# Ranking nanobody substitutions against a DUF3791 protein

The target is a DUF3791 domain-containing protein from the FCB group of bacteria. None of these nanobodies has been made or tested; structures and outcomes alike are computed.

Target sequence: MDDKYKIPYINACIRAFAKRFSLSVKNAFLYLYRFKGVDFLNDFYSVEHLQSIDDAVDDLIVICKKNGGLLI

Starting nanobody: EVQLVESGGGLVQPGGSLTLSCAASGSVLEIHAAAWYRQAPGKKRELVAGITTTNPTVYMDSVKGRFTISRDNAKNSVYLQMNSLRAEDTAVYYCAAMILDRGENQGAYWGQGTLVTVSS

A model of the two together, with the target as the first chain:
């Protein structure tokens, strides 16, 4: 579970999220950090990394929305 | 306060079945994601199965086709149906969940574990 690939995976998810919403990587990170998306990836990495990156972005959209985010 | 409580563990013969339950109680507003892990004596804890609100379930390779994770949002509960059990499935099984509490704080919670022993 101590996976040295966790940080690169989280970065890949942030970049894919940025692409999905036409955001800068910085703005995607700030949004995902503010609305608990980064926390979710960190805590549930073991589940999320077994899915495609696009599936993980779908999860991030829902998690952030449930925590007050407006991007859909 | 939020608690996760596992139940349904026990002794079962090889080839048998068990259903594990994980109930979230307390100030639970919503379960955003859940997973089952297991830990055999002397081994690291490993993911068994996971479920989120938007995506299909995931399973470790050794349990695919034998185990099924599911959820009942009305009961704030998550389940693991275990069929065709083998001796190597013997472990303490832990439920983990990403829960939004009624104070609108999201966090990860773990249950205390339930022992599954597969032996003739």
């Amino acid at each position: 579970m101590d996976d040295k690939y966790k940080i690169p995976y989280i970065n890949a998810c942030i970049r894919a999220f940025a692409k999905r919403f036409s955001l800068s990587v910085k703005n995607a990170f700030l949004y995902l950090y503010r609305f608990k998306g980064v926390d979710f990836l960190n805590d549930f990495y073991s589940v999320e990394h077994l899915q495609s990156i696009d599936d993980a972005v779908d999860d991030l959209i829902v998690i952030c929305k449930k925590n007050g985010g407006l991007l859909i | 306060e939020v608690q996760l409580v596992e139940s349904g563990g026990g002794l079962v013969q090889p080839g048998g079945s068990l259903t594990l339950s994980c109930a979230a109680s307390g100030s639970v507003l919503e379960i955003h994601a859940a997973a089952w892990y297991r830990q055999a004596p002397g081994k690291k804890r490993e993911l068994v199965a996971g479920i989120t609100t938007t995506n299909p379930t995931v399973y470790m390779d050794s349990v695919k086709g034998r185990f099924t994770i599911s959820r009942d949002n009305a009961k704030n509960s998550v389940y693991l149906q275990m069929n065709s059990l083998r001796a190597e499935d013997t472990a303490v099984y832990y439920c983990a969940a990403m829960i939004l509490d009624r104070g609108e704080n999201q966090g990860a919670y773990w249950g205390q574990g339930t022992l599954v022993t597969v032996s003739s």

Numbering is sequential along each chain, with no antibody scheme applied.

The nanobody sits against a mostly helical surface. Its A33 and M98 cover the target's aromatic F40 and F44, while its L47 and V58 meet target V47. Binder T52 and T54 hydrogen-bond to target D59, and binder E30 forms a salt bridge with target K66. Each trial modifies the best nanobody so far, called the parent sequence.

## Trial 1: T53M and V58W

In CDR2, T53 grazes target V62, and V58 rests on target V47 and L50. What do larger hydrophobic side chains do here?

Result: Predicted binding is weaker, and the parent sequence stays. The variant has no reliable placement on the target, so contacts cannot explain the loss.

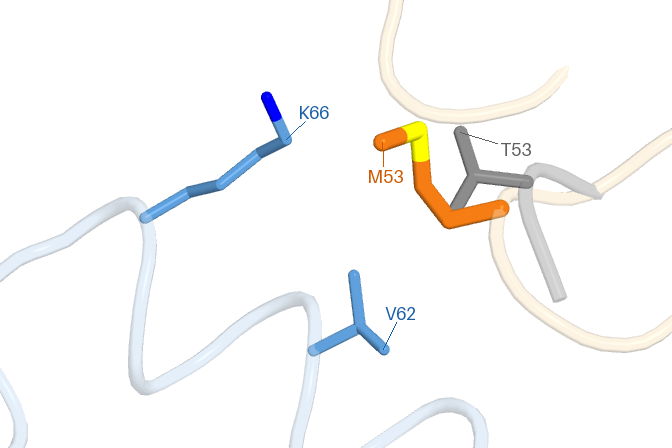
T53M near target V62 and K66, with the old side chain gray, the new one orange and target residues blue. Here and below, any dashes link polar atoms that lie close in one sampled model; a bond that most other predictions lack is treated as absent in the text.

## Trial 2: A34T and A35V

Both CDR1 alanines lightly touch target F44, and A35 also brushes target V47. Is there room for branched side chains?

Result: Computed binding goes down. The pose is uncertain, but branching may crowd one or both positions.

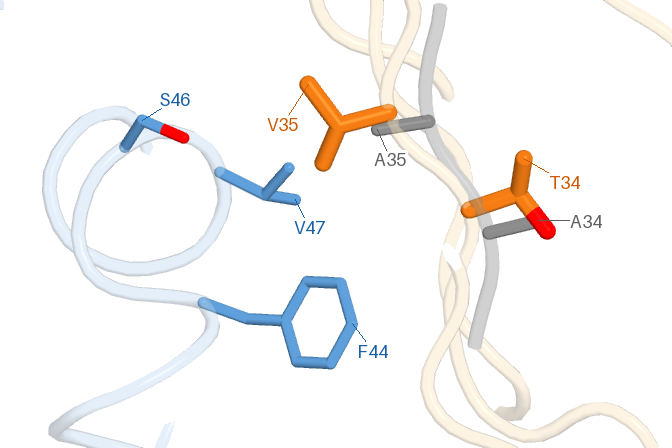
A34T and A35V beside target F44, S46 and V47.

## Trial 3: G50F and V58Y

Binder G50 just reaches target V47, which binder V58 also contacts. How do two aromatic rings fare?

Result: The variant is less likely to bind, by the model. No clear pose emerges; the rings may need more space than is available.

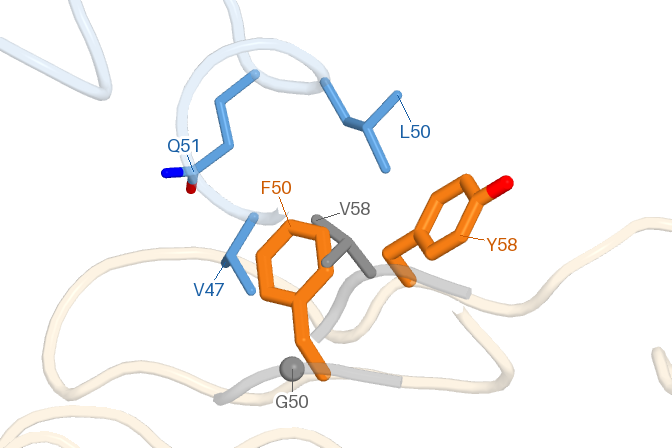
G50F and V58Y with target V47, L50 and Q51.

## Trial 4: Q106M

Q106, in CDR3, hydrogen-bonds to target N67. What happens with similarly sized, nonpolar methionine?

Result: Computed binding is about the same, and the parent sequence keeps glutamine. Methionine only brushes target N67, suggesting that the hydrogen bond is dispensable. Elsewhere, target D59 gains a backbone hydrogen bond with binder T54 and loses packing against binder T52.

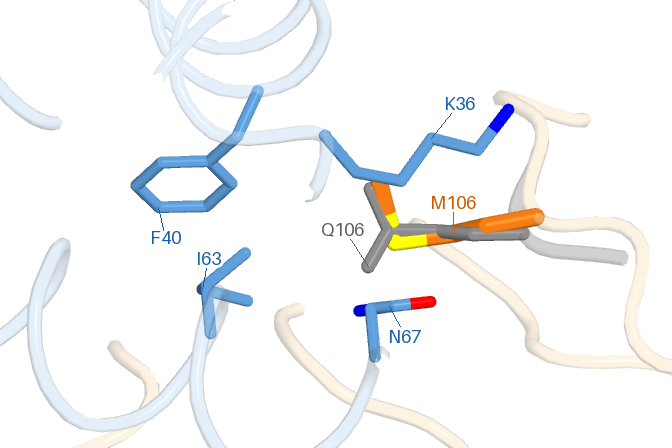
Q106M among target K36, F40, I63 and N67.

## Trial 5: N55S and A97I

Binder N55 has no lasting target contact, and A97 skims target F44. What if the first shrinks and the second grows?

Result: The pair gives weaker predicted binding. Isoleucine may be too bulky, though the pose is unresolved and either substitution could be responsible.

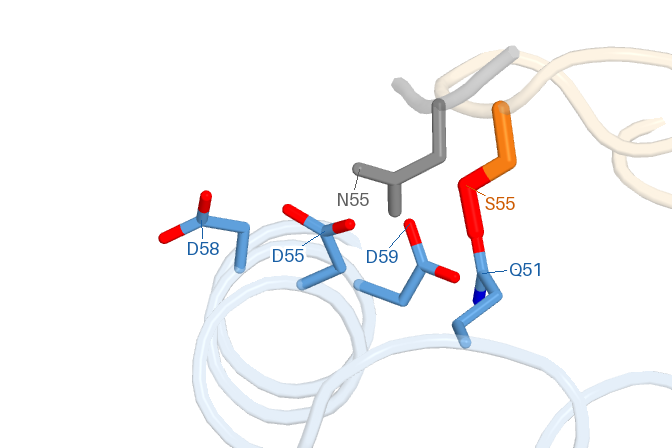
N55S with target Q51, D55, D58 and D59.

## Trial 6: G50L and A97F

Binder G50 and A97 make glancing contact with target V47 and F44, respectively. How does added hydrophobic bulk suit them?

Result: Computed binding goes down sharply, with no dependable pose. Every pair that enlarges either position loses ground, which hints at limited space.

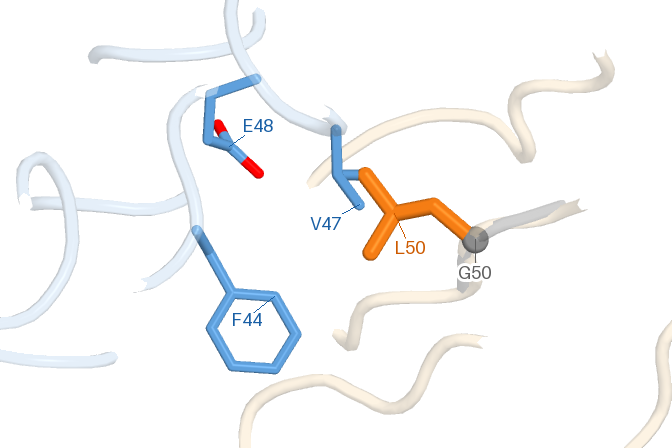
G50L overlaid on the parent's pose, near target F44, V47 and E48.

## Trial 7: G50Y and T52K

Binder G50 lies by target V47, while T52 packs against and hydrogen-bonds to target D59. What do a ring and a positive charge bring?

Result: By the model, this nanobody is less likely to bind. Its placement is unclear. Tyrosine may crowd the site, or lysine may miss threonine's short-range hydrogen bond.

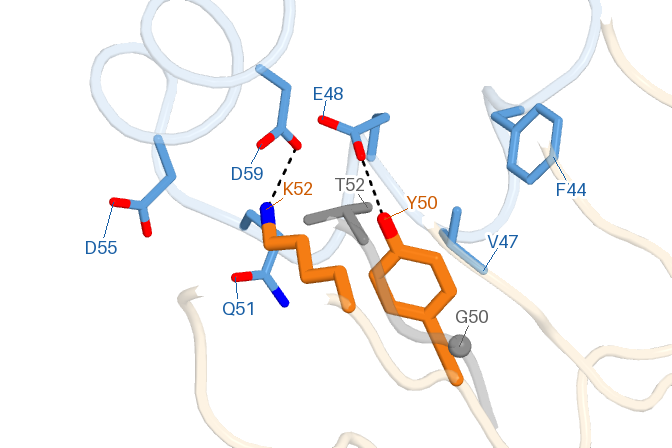
G50Y and T52K with target V47, E48, Q51 and D59.

## Trial 8: M98R and Q106L

In CDR3, M98 lies against target F40, D43 and F44, and Q106 bonds to target N67. How do arginine and leucine compare?

Result: Predicted binding is far weaker, and the pose is unreliable. Burying a charge against two phenylalanines could be costly, but leucine's share is unknown.

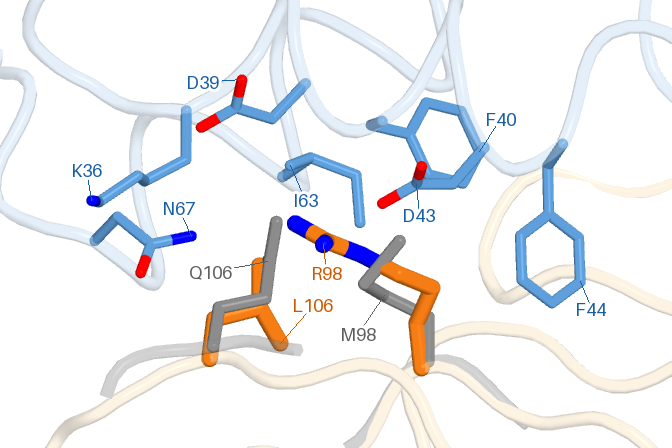
M98R and Q106L overlaid on the parent's pose, near target F40, D43, F44 and N67.

## Trial 9: T52R

Binder T52 hydrogen-bonds to the target's acidic D59. Can positively charged arginine take over?

Result: Computed binding goes down, and no convincing pose appears. As with lysine, an opposite charge probably cannot replace the fit of a short hydroxyl side chain.

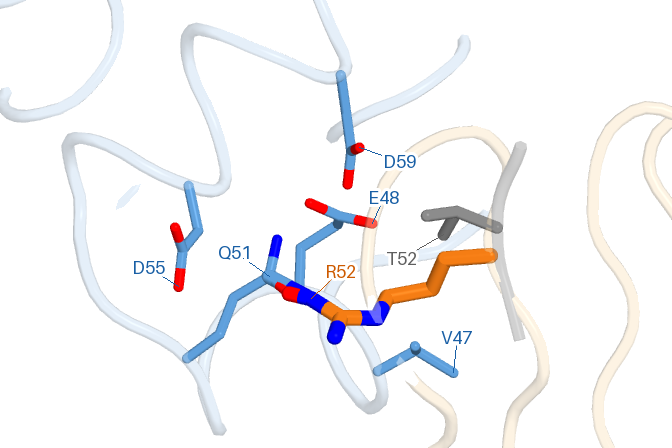
T52R near target E48, Q51, D55 and D59.

## Trial 10: N55L and L100N

Binder N55 lacks a steady partner, and L100 grazes target K66 and N67. What if they trade side chains?

Result: The variant is much less likely to bind, by the model. The pose is uncertain, and the sparse original contacts do not explain so large a loss.

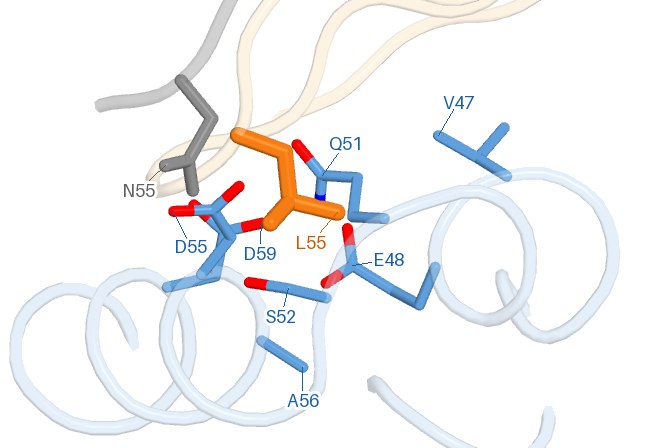
N55L overlaid on the parent's pose, near target Q51, D55 and D59.

## Trial 11: Q106W

Binder Q106 hydrogen-bonds to target N67. How does tryptophan do in its place?

Result: Predicted binding is much weaker, with no settled pose. Since methionine is tolerated, the large, rigid ring is a likelier cause than a lost hydrogen bond.

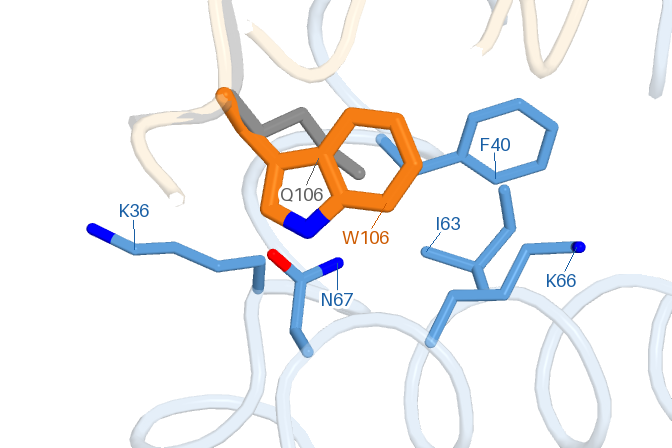
Q106W overlaid on the parent's pose, near target K36, F40 and N67.

## Trial 12: A34Y

Binder A34 only just meets target F44. Would tyrosine suit that aromatic neighbor?

Result: Computed binding goes down. No trustworthy pose shows why, but together with the pair containing A34T, this suggests a position suited to something small.

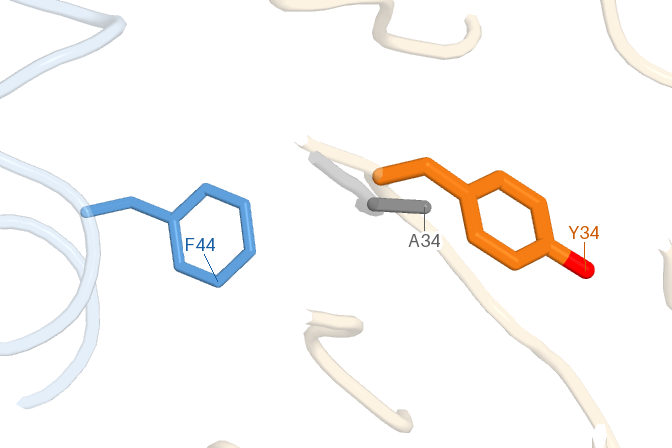
A34Y beside target F44.

## Trial 13: H32L and M98A

H32, in CDR1, rests against target I63 and K66, while binder M98 contacts target F40, D43 and F44. What do leucine and alanine change?

Result: Predicted binding is far stronger, and this becomes the parent sequence. L32 keeps the same partners, while A98 keeps both phenylalanines and leaves target D43. Leucine may better match the hydrocarbon parts of its partners, and alanine may relieve crowding. Neither is tried alone, so the gain belongs to the pair.

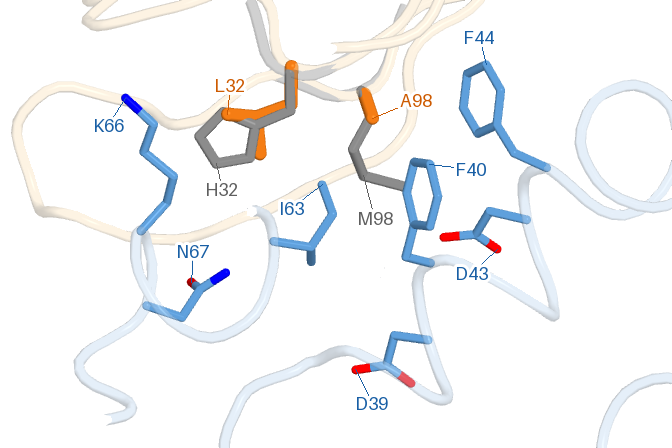
H32L and M98A with target F40, F44, I63 and K66.

## Trial 14: A35W

Binder A35 lightly contacts target F44 and V47. What does tryptophan's longer reach do?

Result: Computed binding goes down steeply, so alanine stays. W35 presses against both residues, but binder L47 loses target S46 and V47, and binder V58 also loses target V47. The ring seems to wedge the neighboring surfaces apart.

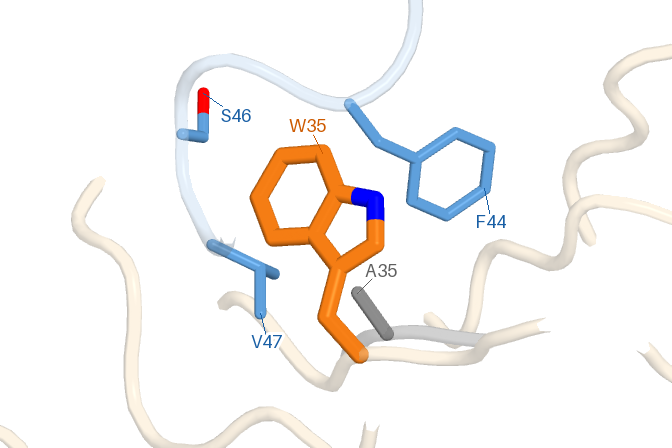
A35W with target F44, S46 and V47.

## Trial 15: T53P

In the current parent sequence, T53 sits against target V62. How does proline fit this part of CDR2?

Result: The variant is more likely to bind, by the model, and P53 is carried forward. It nestles among target F40, D59, V62 and I63. Its compact ring may fill this patch and steady the loop in a way that long, flexible methionine cannot.

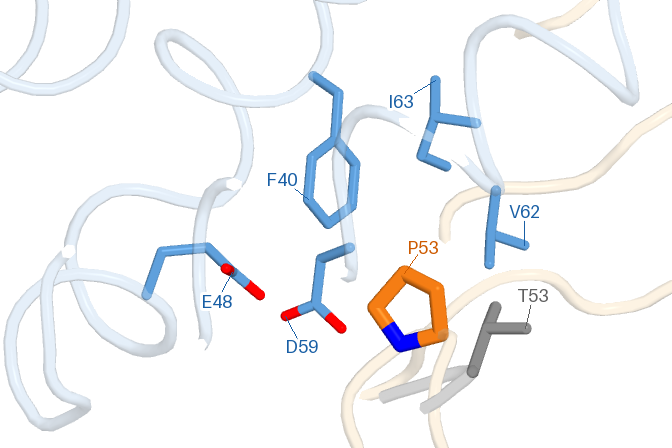
T53P among target F40, D59, V62 and I63.

## Trial 16: P56K and A108R

P56, in CDR2, brushes target Q51, and A108, in CDR3, leans on target D43. What do two positive charges do?

Result: Computed binding goes up, and both substitutions are kept. K56 lies against target D55, while R108 contacts target D43 and F44 and hydrogen-bonds to the D43 backbone. Binder T52 loses its packing against target Q51. The charges may complement the acidic surface, although no salt bridge appears and their separate contributions are unknown.

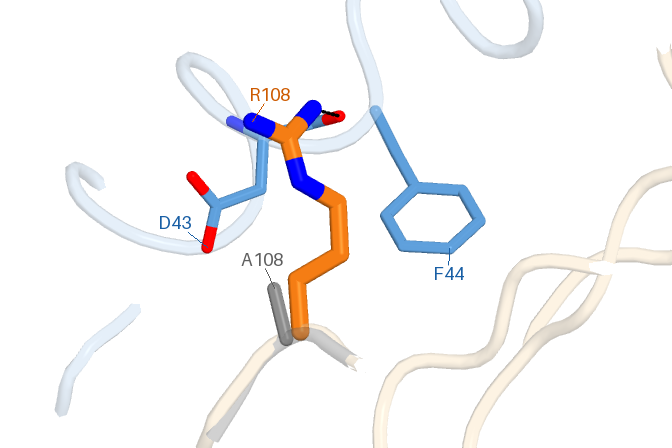
A108R beside target D43 and F44.

## The design with H32L, T53P, P56K, M98A and A108R

The best design carries these five substitutions. Its predicted binding is far stronger than the starting nanobody's, and its interface is modelled with confidence.

Final sequence: EVQLVESGGGLVQPGGSLTLSCAASGSVLEILAAAWYRQAPGKKRELVAGITPTNKTVYMDSVKGRFTISRDNAKNSVYLQMNSLRAEDTAVYYCAAAILDRGENQGRYWGQGTLVTVSS

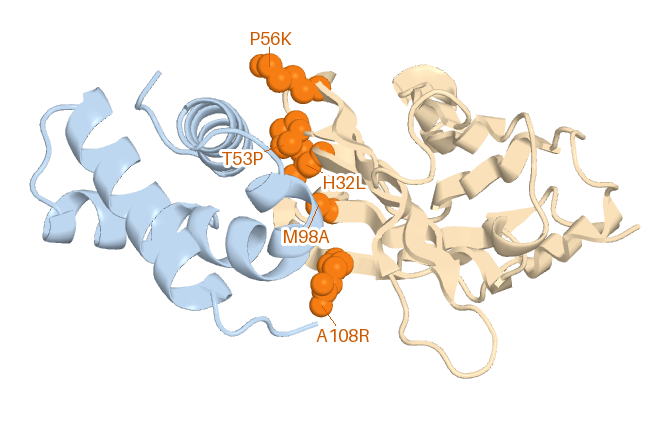
The final complex, with the target pale blue, the binder pale orange and the substituted side chains as orange spheres.

## What this target wants from a binder

The predictions favor compact, nonpolar side chains over the target's hydrophobic surface. Binder A33 and A98 cover target F40 and F44, binder L32 and P53 meet target I63, and binder L47 and V58 hold target V47.

Around that core, the favored design uses polar partners. Binder T52 and T54 hydrogen-bond to target D59, binder Y37 to target S46, and binder Q106 to target N67 and the K36 backbone, though methionine is tolerated at 106 in the starting design. Charges are complementary, with binder E30 at target K66, and binder K56 and R108 beside target D55 and D43.

The predictions disfavor large rings at binder positions 34, 35 and 106, and long, positive side chains at 52. Paired substitutions give less certain warnings against bulk at 50, 58 and 97, a charge at 98, and swapping N55 with L100.